A glycine, bare of any side chain, lies in the helical surface of the target, a YbaB/EbfC family nucleoid-associated protein from Bacillus, where it faces an 84-residue minibinder. Structures and binding outcomes here all come from a model, with nothing tested at the bench.

Target sequence: MNESRFEKLRSDVFSYFNNEEFEPIEVTEKELVTLTIDENFQVKNLSIQANTNSFDIYQLEKGLIVAFNKAVQKVADLHGKRLSETILKNRSN

Starting binder sequence: MSEKIEKVAELYKKLDEEEQSGEGYIDEELFEEFLDAVLEIAEEAAEKGMNKLLYKILKAFDLMFSGGPVPDVAEEILKEIKNL

Backbone model:
């Protein structure tokens, strides 16, 4: 193990998680549920577009689960993508 | 990747056995060997675009860097790697 490489990783990871911000991510599931989620996995807004003449609570519940799971995966994916750039750049040093 | 995962699992087992010895301390060289093995997985994840895995690994490192309990964090890392 290269001790200098590990210390640089430690510094870069710390800096990333203490300084990284991005615009909230919007997720829409089947035109029923729209939510936004931030870089800290916090939901900032939730909008439900329910038709009062055909409201189905079970479809809404399923849509919410899918939307939350998608949002979480998208935030994790974005973090990983940004961290990947840092990791690969630091390997060349 | 599977060889690296097996190495991490072996090193985790040694860390867990050392914790159970009752000394309350982790051998620094064993811990660094574990971290280096995991870093190799993180680098491969970065090369392969496995972004969600990379995030989970590096978030676990952030917890360790902040003073989290080493055996618990090591177990969490192994769980995420085994889900590949």

That glycine is the target's G80. The binder's helix 3 runs past it and on to the target's F17 and R10, while helix 2 spans the target's N-terminal residues and its S84 to R91 stretch. Every mutation is in the binder, and each candidate is built from, and compared with, the best design so far.

The first candidate carries Y55L in helix 3, replacing a tyrosine that rests against the target's F17, F41, A76 and H79. It is predicted to bind far worse, and the model cannot place it reliably. Leucine is shorter and lacks a flat ring, so it probably fills this largely aromatic pocket poorly.

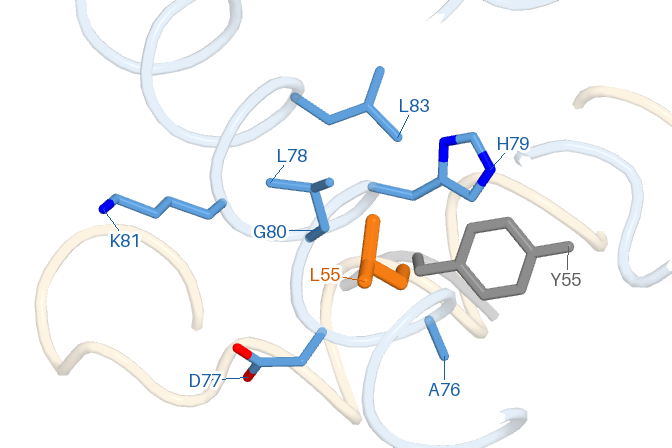
Y55L laid onto the earlier design's pose near target A76, H79 and L83, with the old side chain gray, the new one orange and target residues blue. These views use one predicted model apiece and draw its polar contacts as dashes; the text follows the consensus of the predictions, so the two can differ.

K56Y/F65Q alters two helix 3 residues: K56 has no steady contact with the target, and F65 lies against the target's R10. Predicted binding is worse, with no dependable pose. Losing a ring beside the arginine could matter, but so could the added tyrosine.

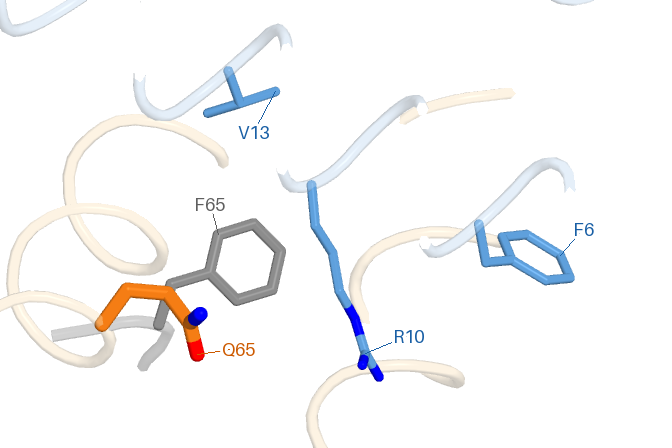
F65Q with target F6, R10 and V13.

In E47R/L58I, the helix 2 glutamate forms a salt bridge with the target's R91, and the helix 3 leucine touches the target's L83 and I87. The pair is predicted to bind much worse, and its placement is uncertain. Arginine would set like charges together, while isoleucine branches close to the backbone and may pack differently. Either could be responsible.

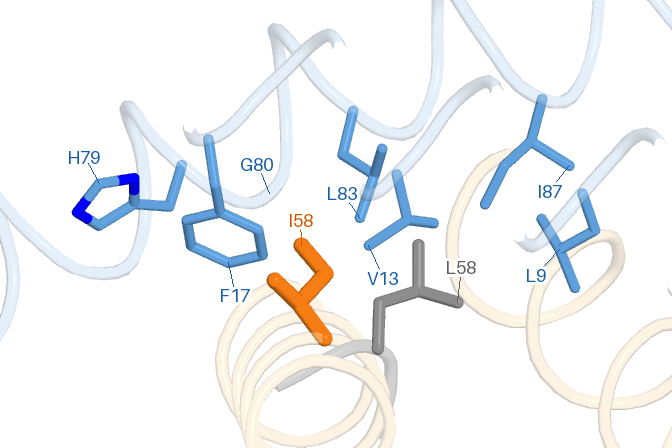
L58I with target L9, V13, L83 and I87.

K52N shortens a helix 3 lysine that hydrogen-bonds to the target's Q73 and lies along its A76 and D77. Predicted binding is essentially unchanged, and the mutation is not kept. The asparagine only grazes those residues. The binder's N51 also loses its hydrogen bond to target D77, while the binder's L58 gains contact with target V13. The lysine's contacts appear dispensable, or their loss is offset.

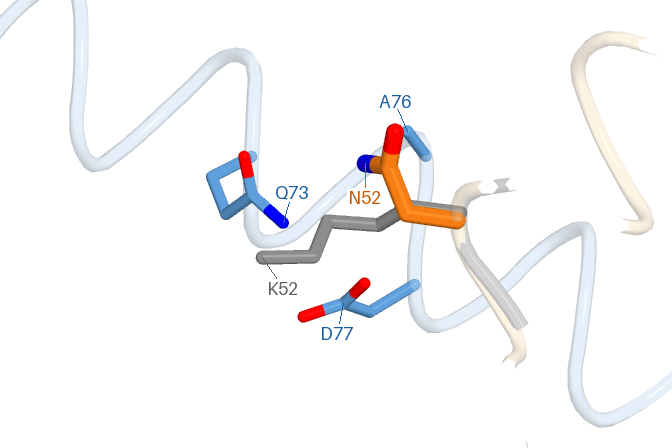
K52N with target Q73, A76 and D77.

A46I enlarges a helix 2 alanine that nestles against the target's S84, I87 and L88 and makes a backbone hydrogen bond to that serine. The candidate is predicted to bind far worse. No reliable pose emerges, but a branched side chain plausibly crowds a spot where the helices approach closely.

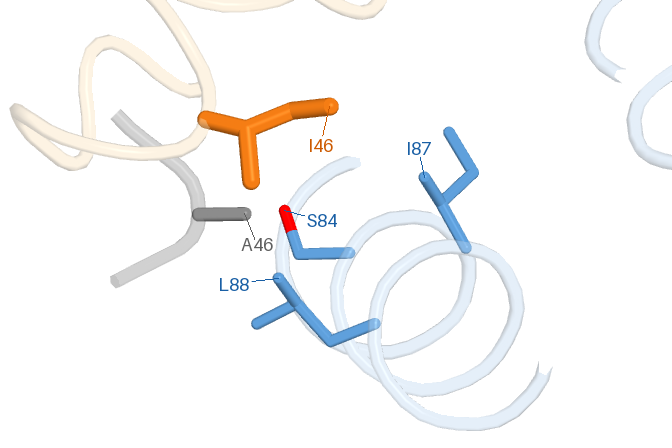
A46I with target S84, I87 and L88.

Y55F removes only the hydroxyl from the tyrosine beside the target's F17, F41, A76 and H79. Predicted binding is much worse, and the complex is poorly defined. The tyrosine shows no hydrogen bond to the target, so its contacts do not explain a loss this large.

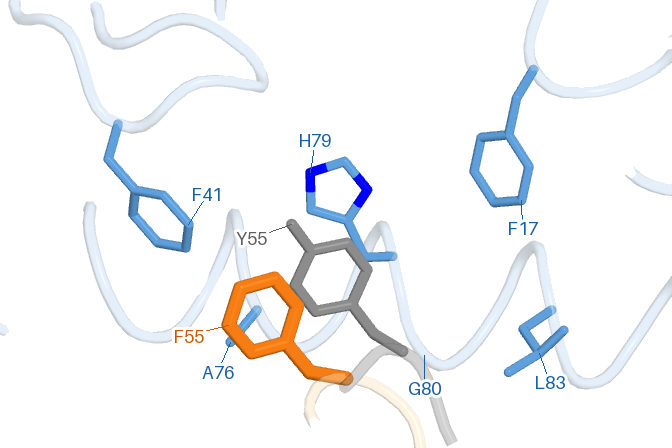
Y55F with target F17, F41, A76 and H79.

N51W/F65Y replaces the helix 3 asparagine that hydrogen-bonds to the target's D77 and covers its G80 and K81, and adds a hydroxyl to the ring beside target R10. This candidate is predicted to bind worse, without a trustworthy pose. Tryptophan may be too large for the space over the glycine, though its effect cannot be separated from the tyrosine's.

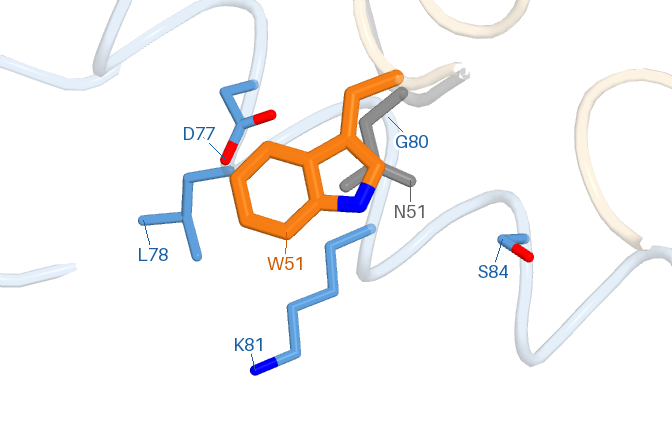
N51W laid onto the earlier design's pose, with target D77, G80 and K81.

N51Q lengthens the same asparagine by one methylene, keeping the kind of amide that bonds to target D77. The prediction is for far worse binding, and the model settles on no clear arrangement. Since the chemistry is so similar, reach and shape seem to matter here.

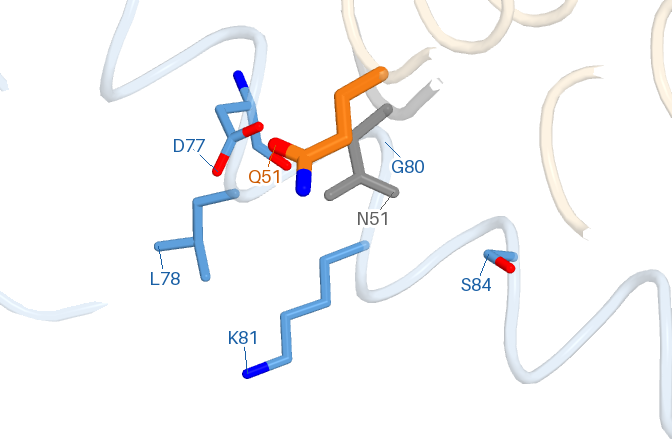
N51Q laid onto the earlier design's pose, with target D77, G80, K81 and S84.

With N51R, a long, positive side chain replaces the asparagine over the target's D77, G80 and K81. It is predicted to bind much worse and cannot be positioned with confidence. Arginine could in principle pair with the aspartate, but its length and the nearby target lysine may count against it.

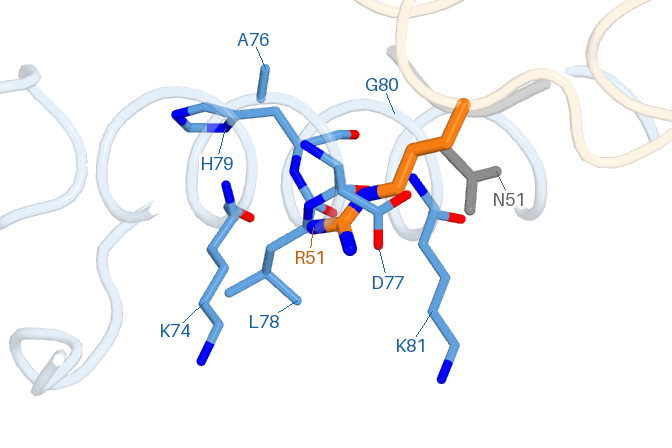
N51R laid onto the earlier design's pose, with target A76, D77, G80 and K81.

L54R puts a charge in place of the helix 3 leucine that sits against the target's L83 and S84. Predicted binding becomes far worse, again with no credible pose. The arginine would probably be buried against a nonpolar side chain with no acidic partner. The starting binder remains the best design so far.

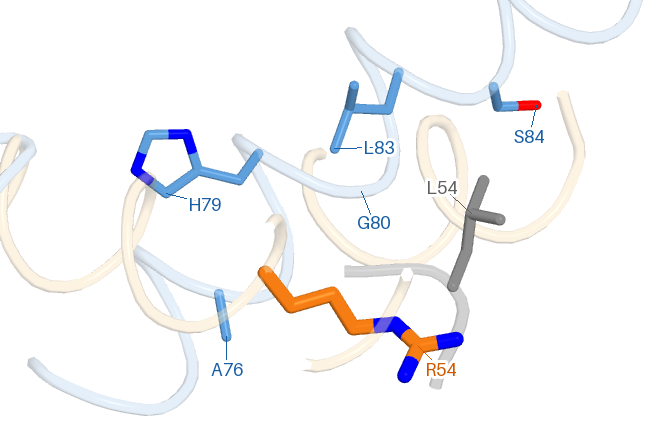
L54R laid onto the earlier design's pose, with target G80, L83 and S84.

L35S/N83K changes a helix 2 leucine that touches the target's F6 and a helix 4 asparagine with no steady target contact. The candidate is predicted to bind far better and becomes the best design so far. The new serine hydrogen-bonds to target R10, the binder's D36 forms a salt bridge with that arginine, and the binder's L39 gains contact with target F6 and R10. In exchange, binder N51 loses its bond to target D77, and binder L58 and F61 part from target I87 and L9, respectively. The smaller serine may let the target's N-terminal helix settle differently. The new lysine makes no steady contact, but neither mutation is tried alone, so the credit stays with the pair.

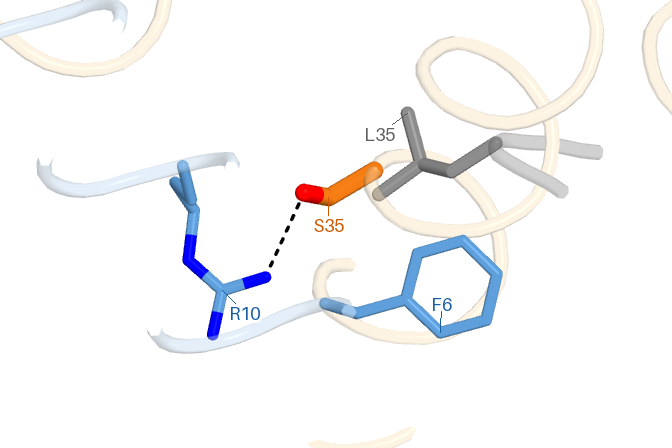
L35S with target F6 and R10.

E40W/E43H replaces two helix 2 glutamates. E40 now touches the target's F6, while E43 forms a salt bridge with the target's R5 and lies against its L9, I87 and R91. Together the mutations are predicted to bind much worse. The tryptophan only brushes target R5, the histidine meets target L88, and the binder's S35 loses its bond to target R10. Removing negative charge from an arginine-rich surface is a likely cause, although the added bulk may contribute.

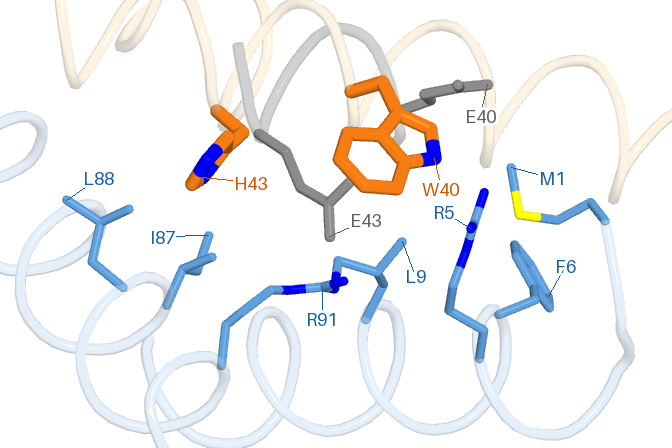
E40W and E43H with target R5, F6, L88 and R91.

Y55F/F61Q removes the hydroxyl in the target's F17 and F41 pocket, along with a helix 3 ring that now contacts the target's R10 and F14. Predicted binding is far worse, and no pose is dependable. Glutamine gives up aromatic packing, but Y55F fared badly by itself earlier, so the blame cannot be assigned.

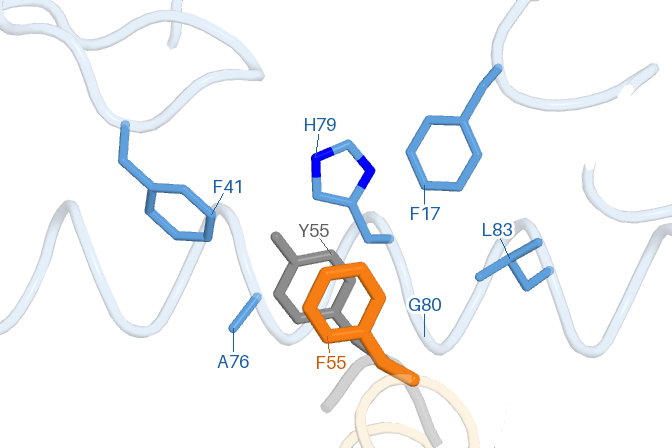
Y55F with target F17, F41, H79 and L83.

D36W exchanges the helix 2 aspartate that touches the target's F6 and pairs with its R10 for a large aromatic residue. This candidate is predicted to bind better and takes over as the best design so far, carrying L35S/N83K with it. The tryptophan spreads across the target's M1, N2, E3 and F6. The binder's E32 takes up the salt bridge to R10, and both it and binder S35 now touch target F6, although the serine's hydrogen bond and binder E40's contact with F6 are lost. The gain probably comes from covering more of the target's N-terminus while the arginine keeps an acidic partner.

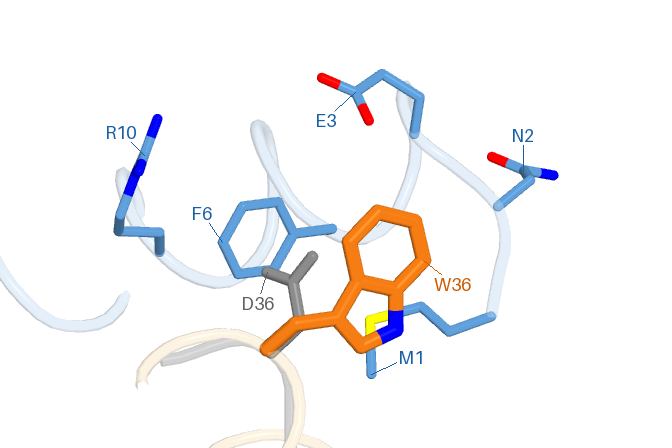
D36W with target M1, N2, E3, F6 and R10.

N51H/F61L changes the asparagine lying over the target's D77, G80 and K81 and the phenylalanine against its R10 and F14. The model predicts worse binding. Histidine keeps G80 and K81 but not D77, and leucine makes no steady contact. Binder F65 also leaves target F14, and binder E32 leaves target F6. Thinner packing around F14 may explain the decline, though neither mutation is isolated.

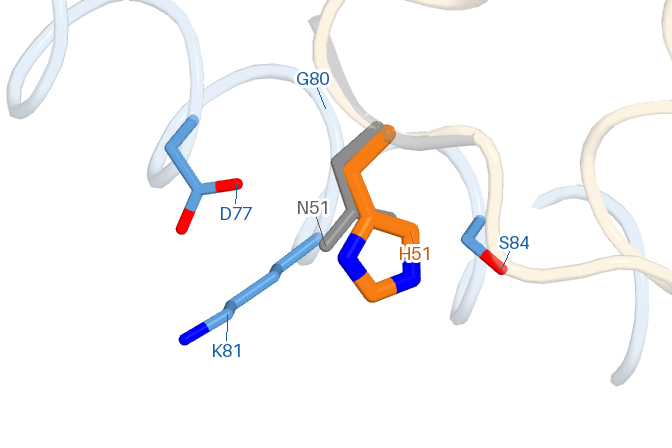
N51H with target D77, G80, K81 and S84.

N51D gives the residue over the target's D77, G80 and K81 a negative charge with little change in size. It is predicted to bind worse. The aspartate still touches G80 and K81, but both it and the binder's K52 lose contact with target D77, which suggests repulsion between the two acids.

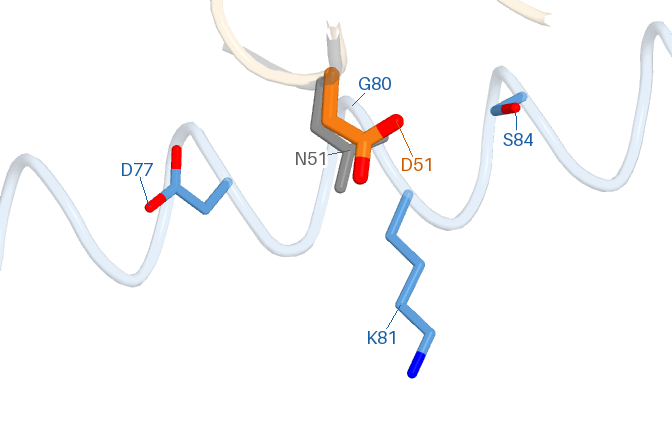
N51D with target D77, G80 and K81.

A46I returns on the current design, where the alanine still lies against the target's S84, I87 and L88 with its backbone hydrogen bond. Predicted binding is worse, a smaller loss than before. Isoleucine touches the same residues, but the hydrogen bond disappears. Binder E43 gains a salt bridge to target R91, while binder E32 loses target F6 and R10, and binder L39 loses R10. The extra bulk seems to shift helix 2, with effects well along its length.

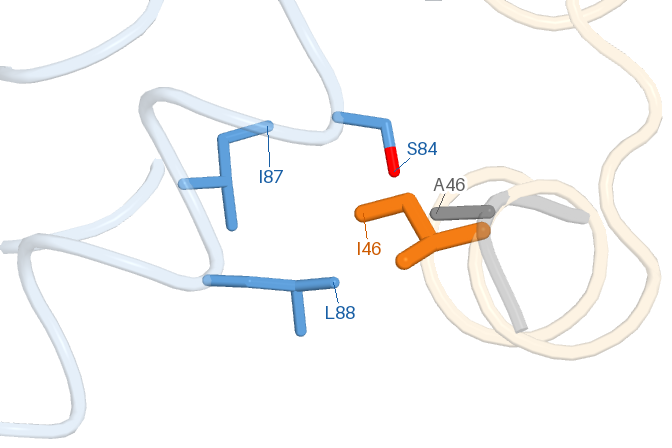
A46I with target S84, I87 and L88.

N51H/Y55F combines changes to the asparagine over the target's D77, G80 and K81 and to the tyrosine among its F17, F41, A76, H79 and L83. The candidate is predicted to bind about as well as the best design so far and is not adopted. Histidine again loses D77, while phenylalanine keeps all the tyrosine's contacts. The hydroxyl is therefore not always needed, though the contacts do not reveal whether the histidine or the altered background makes its loss tolerable. The result also points, tentatively, to F61L as the cost in N51H/F61L.

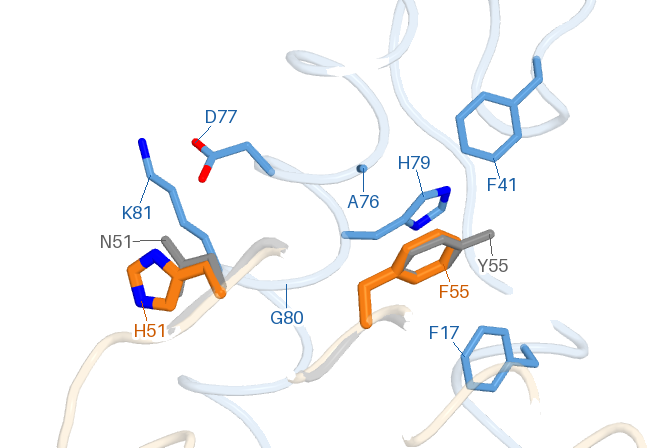
N51H and Y55F with target F17, F41, D77, H79, G80 and K81.

F65Q, now on its own, replaces the helix 3 ring that contacts the target's R10 and F14. Predicted binding stays about level, and the mutation is left out. Glutamine scarcely reaches R10, binder F61 loses target F14, and binder E32 leaves target F6 and comes near the like-charged target E7. The contacts do not show why these changes cost so little. The earlier decline with K56Y/F65Q may reflect the tyrosine or the different background.

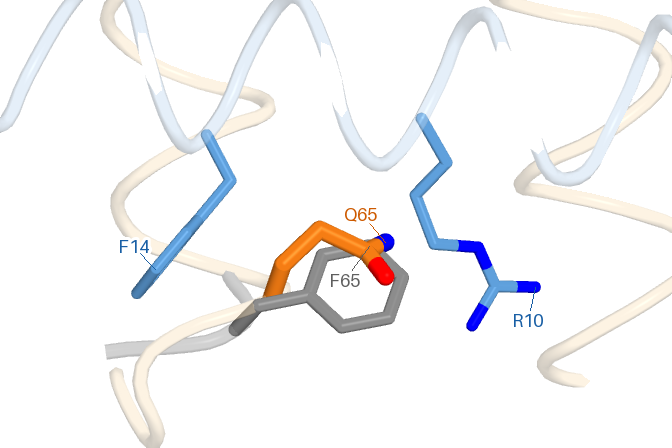
F65Q with target R10 and F14.

The best design overall is L35S/D36W/N83K, which has a confidently modelled interface and is predicted to bind far better than the starting binder.

Final binder sequence: MSEKIEKVAELYKKLDEEEQSGEGYIDEELFEEFSWAVLEIAEEAAEKGMNKLLYKILKAFDLMFSGGPVPDVAEEILKEIKKL

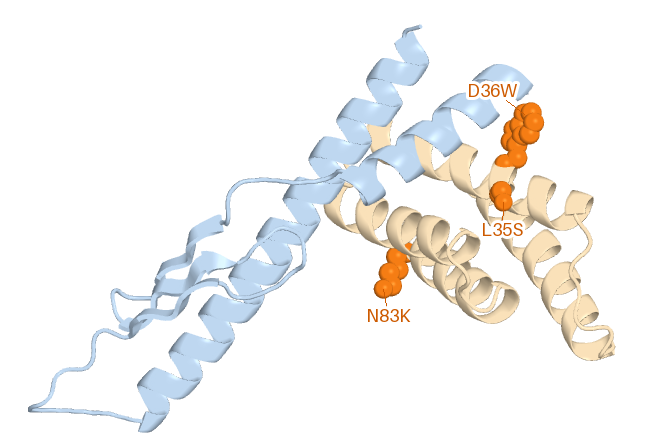
The whole final complex, with the target pale blue, the binder pale orange and the side chains that differ from the start as orange spheres.

The predictions favor a binder with a nonpolar center flanked by acids that meet the target's arginines. On helix 3, binder position 55 needs an aromatic ring for the pocket of target F17, F41, A76, H79 and L83, with tyrosine the safer choice. Binder L54 and L58 cover target L83, and F61 covers target R10 and F14, although the last two are changed only in pairs. Small, neutral asparagine suits binder position 51 over target G80, with histidine tolerated alongside Y55F. Binder positions 52 and 65 appear more forgiving.

On helix 2, the predictions favor alanine at binder position 46 against target S84, I87 and L88, tryptophan at 36 over the target's N-terminus, and serine at 35, seen only together with N83K. Binder E32, E43 and E47 supply partners for target R10, R5 and R91, respectively. The changes to avoid, by these predictions, are bulk at binder position 46, long or acidic side chains at 51, arginine at 54, loss of the ring at 55 and, less certainly, removal of the glutamates facing target R5 and R91.